Engineer: The target is a type II toxin-antitoxin system RelE/ParE family toxin from Mammaliicoccus sciuri: MRVYIEIVNKDLEKIRKSNSSTRNSVFGHISYLEGAGTEVRRPKADKVEKDIWELRPKKYRILYTYINNEAYLLVVFKKSGNKIPTKELELARKRLETLK
The starting nanobody, numbered sequentially along its chain: QVQLVESGGGLVQAGGSLRLSCGASGTGFHLYVMGWYRQASGKQRELVASIKPLGRTNYADSVKGRFTISRDNAKNTVYLQMNSLKPEDTAVYYCKAENDLTDDPAEYWGQGTQVTVSS

Here is the predicted structure of the unmutated complex.
Amino acid sequence: MRVYIEIVNKDLEKIRKSNSSTRNSVFGHISYLEGAGTEVRRPKADKVEKDIWELRPKKYRILYTYINNEAYLLVVFKKSGNKIPTKELELARKRLETLK
Amino acid sequence: QVQLVESGGGLVQAGGSLRLSCGASGTGFHLYVMGWYRQASGKQRELVASIKPLGRTNYADSVKGRFTISRDNAKNTVYLQMNSLKPEDTAVYYCKAENDLTDDPAEYWGQGTQVTVSS
């Protein structure tokens, strides 16, 4: 499945410069999404709410959506607890609305 | 970092048609909300039409049914087809690109193209 990363390029470029364990985990999960498409499974990915899913790499979370059999990465943020911060989820919803 | 260049303006008789084009340079065109705005002499700039990255459109009431916005992401171009033109449509028409999908929101404007509709 094609995965569009351009919305979060700034965050991904920072991660490219991070330690190899974190970098490999983040980009490995993006590659997992490319290969699995809609067949993603826990613990690597999970549904958050209608139209919003998450990838679960080391230290980060990536919110994304499926549109027309393609995936769009919407938000990248550092994991900071057991919950997705409200601001990140609101940003993902706003970006999804702007696309559609 | 984005340049917008409008073309297709000119003088046309009432009831006529024009097609405006707006070419974009730079990257990321497929992620922008594109719009056409117009400004008549002595008036405020107003939205005419907008189109979202995946093609959802919005129109000012004054142009619904007469104007059509479209985009070609392969050519980095947005169009405004203007039919059944009226003297009230006389204005400078501006192309706008909005990038609200990143941490660095930005908007870009073209230089404008004059549309004059004679009675």
């Amino acid at each position: 499945m094609r995965v569009y990363i351009e919305i979060v390029n700034k965050d991904l470029e920072k991660i490219r410069k991070s330690n190899s364990s974190t970098r490999n985990s983040v980009f490995g999960h993006i590659s997992y999404l490319e290969g699995a498409g809609t067949e993603v499974r826990r613990p690597k990915a999970d549904k958050v709410e209608k139209d919003i899913w998450e990838l679960r790499p080391k230290k980060y979370r990536i919110l994304y959506t499926y549109i027309n059999n393609e995936a769009y990465l919407l938000v990248v943020f550092k994991k900071s607890g057991n919950k997705i911060p409200t601001k990140e989820l609101e940003l993902a919803r706003k970006r999804l609305e702007t696309l559609k | 970092q984005v340049q917008l260049v409008e073309s297709g303006g000119g003088l046309v008789q009432a009831g006529g048609s024009l097609r405006l084009s707006c070419g974009a340079s730079g990257t990321g065109f497929h992620l922008y909300v594109m719009g056409w705005y117009r400004q008549a002499s002595g008036k405020q700039r107003e939205l005419v039409a907008s189109i979202k990255p995946l093609g959802r459109t919005n129109y000012a009431d004054s142009v619904k049914g007469r104007f059509t916005i479209s985009r070609d992401n392969a050519k980095n171009t947005v169009y405004l087809q203007m039919n059944s033109l009226k003297p009230e449509d006389t204005a400078v028409y501006y192309c706008k690109a909005e990038n609200d999908l990143t941490d660095d929101p930005a908007e870009y404007w073209g230089q404008g193209t004059q549309v004059t509709v004679s009675s």

Analyst: All structures and binding outcomes here are computational estimates, not measurements.

Engineer: The binder's K52, in CDR2, hydrogen-bonds to the backbone of target E97 and packs against target K100. Does K52T bind less or more avidly than the starting design, our reference?

Analyst: About equally avidly, by prediction, so the reference stays. Threonine still packs against target K100 and hydrogen-bonds to that residue's backbone instead, while binder R56 gains a salt bridge to target E97. Lysine seems replaceable here.

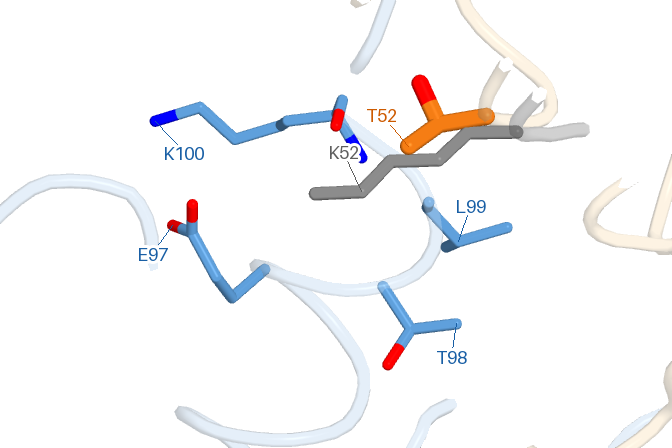
K52T beside target E97 and K100, with the old side chain gray, the new one orange and target residues blue. These views use one predicted model apiece and draw its polar contacts as dashes; some don't hold up in repeat predictions, and the text doesn't count them.

Engineer: Imagine P53A, R56S and D103E together. In CDR2, P53 rests on target L99 and R56 on target K100; in CDR3, D103 forms a salt bridge with target R95, near the like-charged target D11. How would affinity compare?

Analyst: Predicted affinity is far lower, so we keep the reference. No reliable bound arrangement emerges, and the blame cannot be assigned among the three.

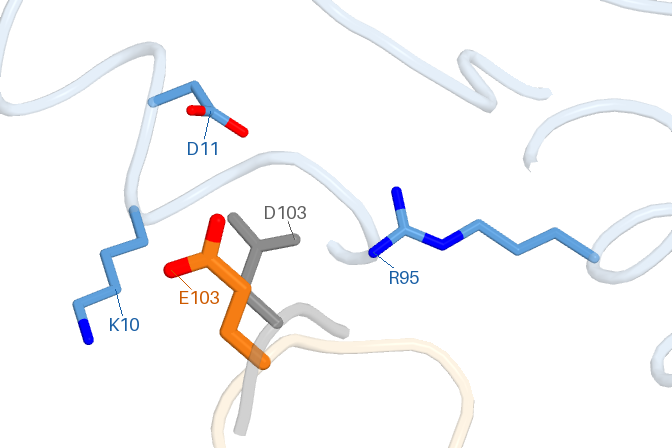
D103E with target K10, D11 and R95.

Engineer: Do H30R and L54F make a better or worse binder? H30, in CDR1, grazes target E6. L54, in CDR2, packs against target I67 and L99, with a backbone-to-backbone hydrogen bond to the latter.

Analyst: A better binder, as modelled, and the new reference. Arginine packs on target Y4 and forms a salt bridge with E6. Phenylalanine keeps leucine's contacts and adds target Y72, while binder R56 pairs with target E97. Complementary charge and broader hydrophobic packing could both help; this variant doesn't separate them.

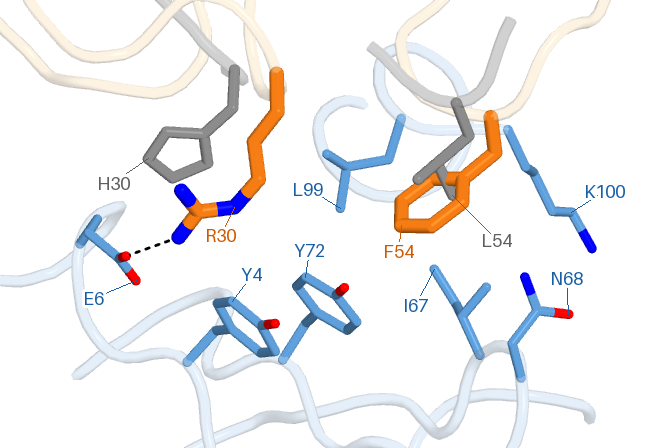
H30R and L54F with target Y4, E6, I67, Y72 and L99.

Engineer: V33, in CDR1, only brushes target T98. Is V33I less or more avid?

Analyst: About equally avid in the prediction, so it isn't adopted. The longer isoleucine packs against target T98, and binder R30 gains a salt bridge to target E70, without evident benefit.

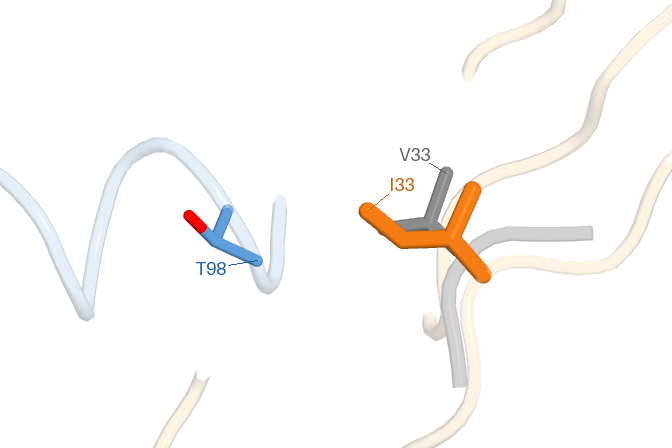
V33I beside target T98.

Engineer: Suppose we combine K52R, P53T and L101W. K52 now has a salt bridge with target E97, bonds to the backbones of E97 and K100, and packs on K100. P53 touches target L99. L101, in CDR3, packs against target I7, R95, T98 and L99, its backbone hydrogen-bonding to R95. What happens to affinity?

Analyst: It is predicted to fall sharply, and the reference stands. The complex has no dependable placement. Tryptophan may be too bulky, or the proline may be missed, but neither is isolated.

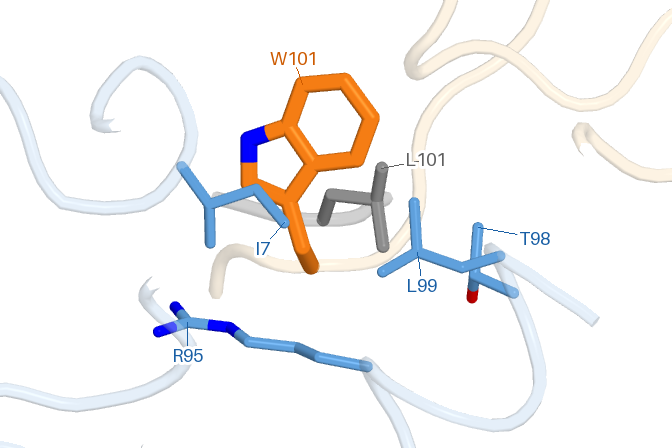
L101W among target I7, R95, T98 and L99.

Engineer: R30 contacts target Y4 and E6, P53 target L99, and D103 target R95. Is the binder better or worse with R30S, P53A and D103S?

Analyst: Much worse, computationally, so these are dropped. Alanine still packs on target L99, but S30 makes no lasting contact and S103 only skims target K10 and R95. Losing two salt bridges plausibly hurts, though the proline's removal may too.

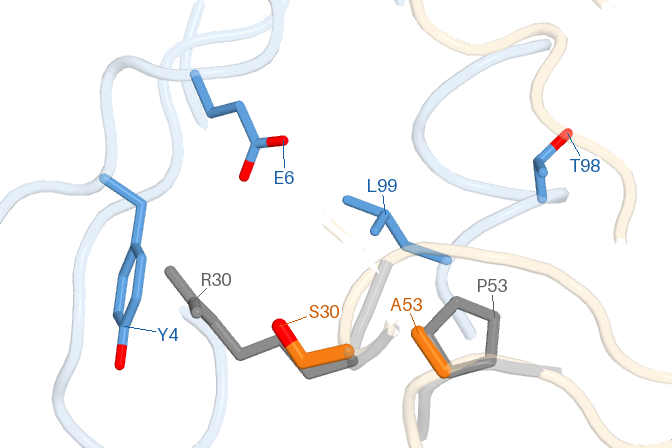
R30S and P53A with target Y4, E6 and L99.

Engineer: Back to K52, with its links to target E97 and K100. Does K52H bind less or more avidly?

Analyst: Predicted avidity is about equal, leaving the reference unchanged. Histidine packs on target K100 and hydrogen-bonds to the backbone of T98. Binder R56 gains hydrogen bonds to the backbones of target E97 and K100, and binder R30 pairs with target E70, perhaps offsetting the lost salt bridge.

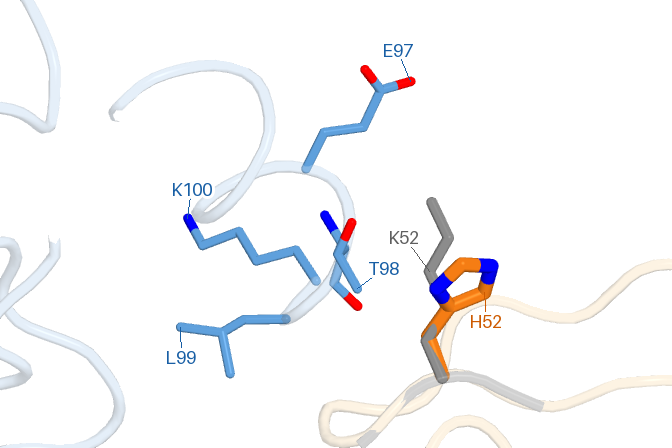
K52H with target E97, T98 and K100.

Engineer: Imagine only L101I, where leucine nestles among target I7, R95, T98 and L99. How does affinity compare?

Analyst: Comparable affinity is expected, so leucine stays. Isoleucine, similarly sized and hydrophobic, preserves all four contacts and the backbone hydrogen bond. Binder D104 also packs on target K10.

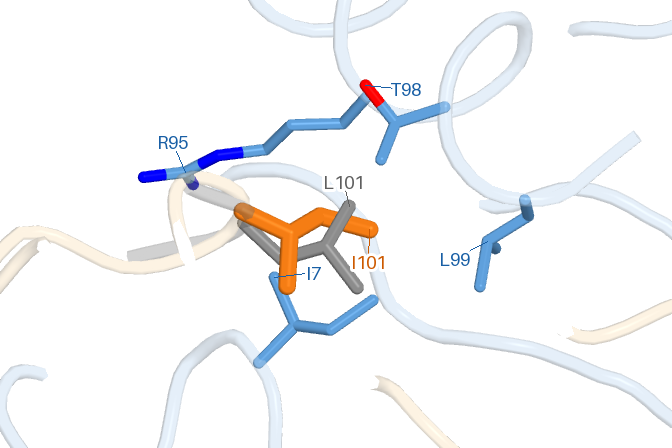
L101I among target I7, R95, T98 and L99.

Engineer: Does V33T, replacing the valine that brushes target T98, give a better or worse binder?

Analyst: Neither; it is modelled as comparable and isn't kept. Threonine touches just as lightly, suggesting this position is peripheral.

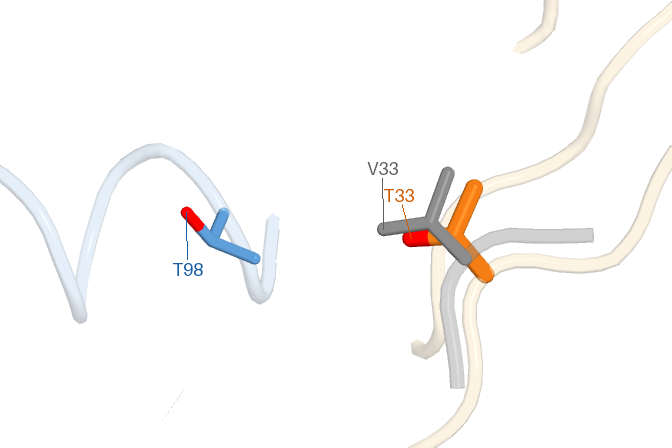
V33T beside target T98.

Engineer: P53 rests on target L99, and F54 on target I67, Y72 and L99. Is a variant with P53D and F54Y less or more avid?

Analyst: Far less avid, by prediction, with no trustworthy docking, so the reference holds. A charge and a hydroxyl may be unwelcome on this hydrophobic patch, but their effects are entangled.

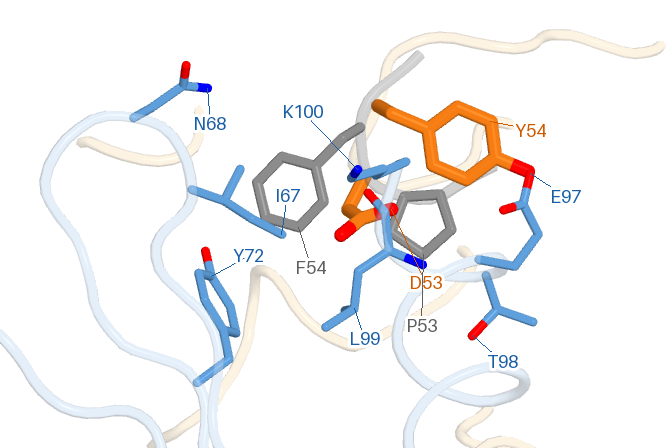
P53D and F54Y with target I67, Y72 and L99.

Engineer: How would affinity compare with P53L alone, at that same contact with target L99?

Analyst: Computed affinity is far lower, again without a reliable bound structure, so proline stays. Hydrophobicity alone apparently isn't enough. Proline's compact, backbone-restraining ring may shape CDR2, which would fit the poor showing of every variant that replaces it.

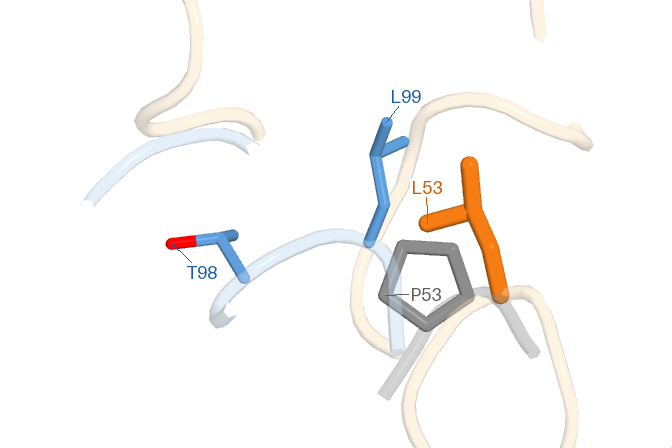
P53L beside target T98 and L99.

Engineer: The binder's N99, in CDR3, has no persistent target contact. Does N99F make it better or worse?

Analyst: Better, in the prediction, and this becomes the reference. Phenylalanine has no persistent contact either, although binder R30 gains a salt bridge to target E70. Its own contacts don't explain the gain; an effect on loop shape is possible.

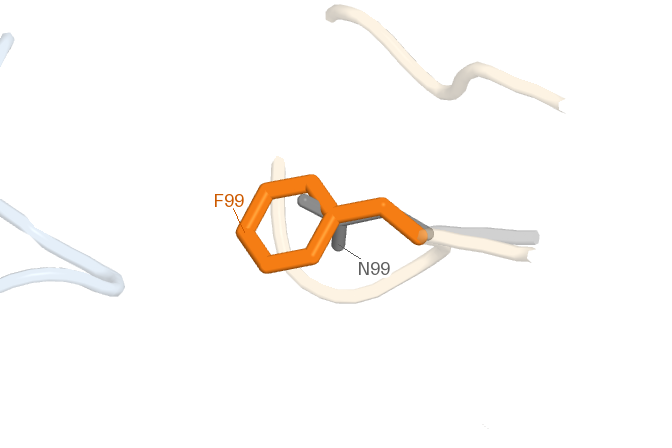
N99F, with no target residue close enough to draw.

Engineer: G28, in CDR1, just grazes target E6. Does G28T bind less or more avidly?

Analyst: About equally avidly, as computed, so glycine remains. Threonine finds no stable contact with the target.

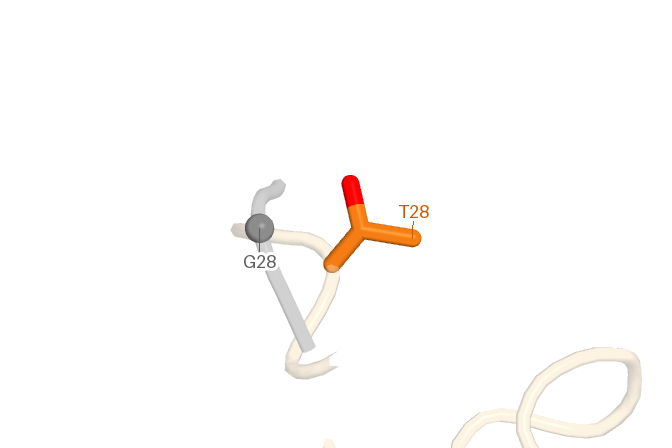
G28T, with the old binder laid onto the new pose and no target residue close enough to draw.

Engineer: Imagine K52T, D100T and L101A together. K52 engages target E97 and K100. The binder's D100, in CDR3, lightly touches target K94 and T98, and L101 packs on target I7, R95, T98 and L99. How does affinity compare?

Analyst: Predicted affinity is higher, and all three enter the reference. T52 packs on target K100 and bonds to its backbone, and T100 brushes target T98. A101 keeps target I7, R95 and T98 but loses L99 and the backbone hydrogen bond. Binder F99 now packs on target E6 and I7, and binder L31 on target Y72, while salt bridges from binder R30 to target E70 and binder D104 to target K10 disappear. Smaller side chains may let the loops settle closer, but no single substitution can take credit.

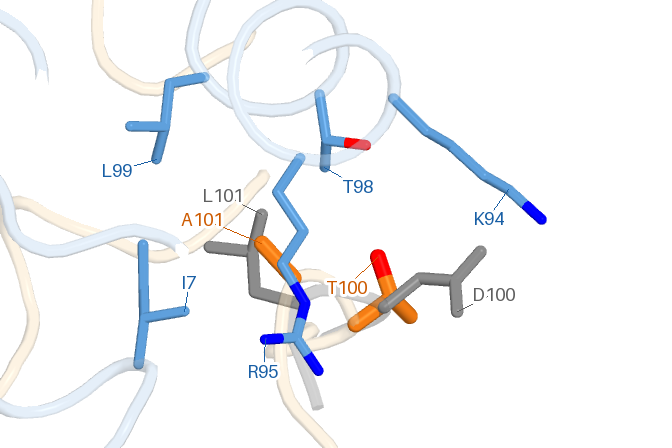
D100T and L101A with target I7, K94, R95, T98 and L99.

Engineer: In this reference, G28 has no regular target contact. Does G28T now make a better or worse binder?

Analyst: A better binder, as modelled, so it is carried forward. Threonine packs against target Y4 and E6 and hydrogen-bonds to E6. The preceding substitutions probably bring it within reach, so a neutral change can pay off in another background.

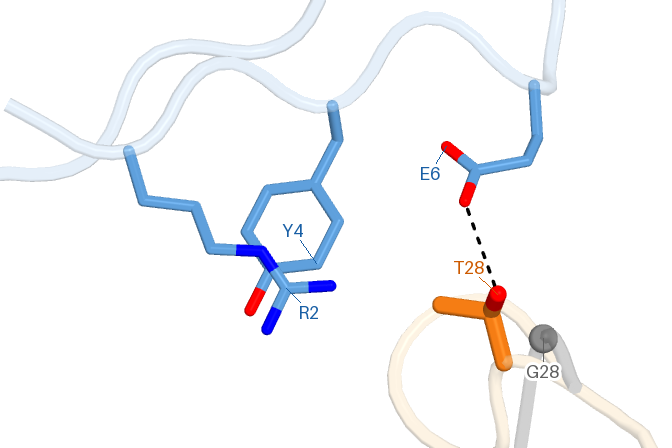
G28T with target R2, Y4 and E6.

Engineer: F54 packs against target I67, Y72 and L99. With F54L, is binding less or more avid?

Analyst: Far less avid, by prediction, so phenylalanine stays. Leucine keeps target I67, L99 and the backbone bond and adds K100, but loses Y72. Binder R56 also loses its bond to the backbone of target E97, and new bonds from binder R30 to target Y4 and E70 don't compensate. The aromatic ring's reach to Y72 likely matters.

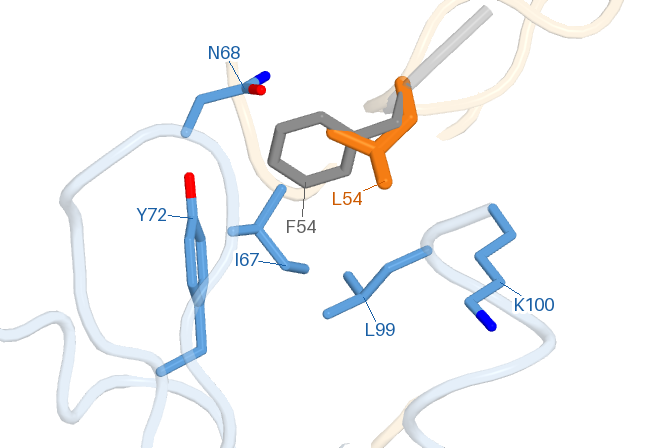
F54L with target I67, Y72, L99 and K100.

Engineer: D103 pairs with target R95 but lies near the negative target D11. How would affinity compare with D103T?

Analyst: Lower affinity is predicted, so aspartate stays. Threonine only grazes target I7, K10 and R95, though binder D104 packs on K10. The salt bridge seems worth more than relief from the repulsion.

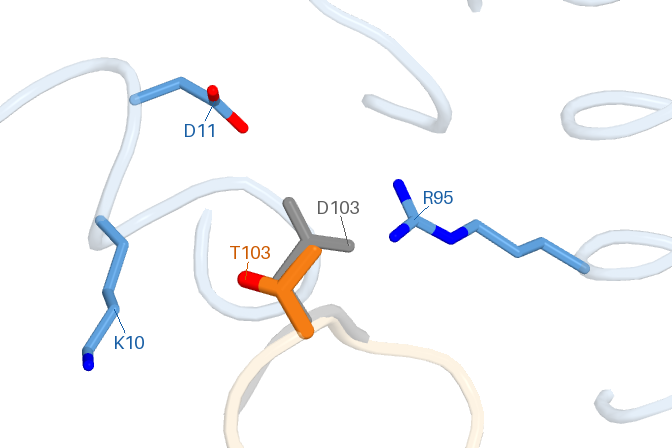
D103T with target K10, D11 and R95.

Engineer: Which design is best overall?

Analyst: The one carrying G28T, H30R, K52T, L54F, N99F, D100T and L101A, predicted to bind far better than the start, with a confidently modelled interface: QVQLVESGGGLVQAGGSLRLSCGASGTTFRLYVMGWYRQASGKQRELVASITPFGRTNYADSVKGRFTISRDNAKNTVYLQMNSLKPEDTAVYYCKAEFTATDDPAEYWGQGTQVTVSS

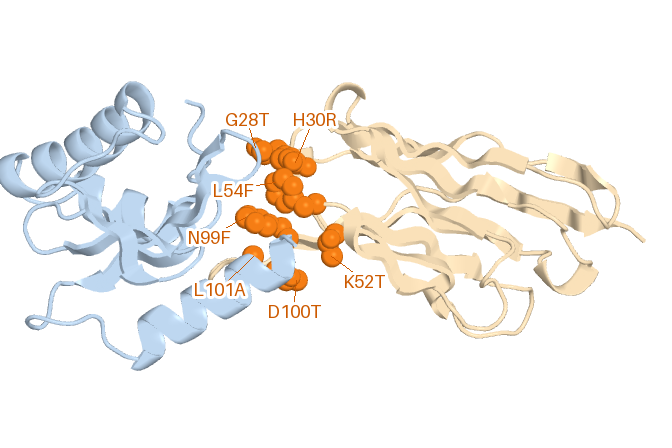
The final complex, target pale blue and binder pale orange, with side chains that differ from the start as orange spheres.

Engineer: What does this target want from a binder?

Analyst: In CDR2, the predictions favor proline at 53 and phenylalanine at 54 against the target's hydrophobic I67, Y72 and L99. Beside them, binder T52 and R56 hydrogen-bond to the target's terminal backbone, though 52 also accepts lysine or histidine.

In CDR1, they favor side chains that both pack and hydrogen-bond around target Y4, E6 and Y72: threonine at 28, once within reach, and arginine at 30, which ends up bonding to Y72. Binder L31 adds packing, while 33 matters little.

In CDR3, they favor phenylalanine at 99, a small or medium aliphatic residue at 101 and the original T102, all against target I7, with aspartate at 103 facing target R95. They argue against replacing the binder's P53, shrinking F54 to leucine or neutralizing D103.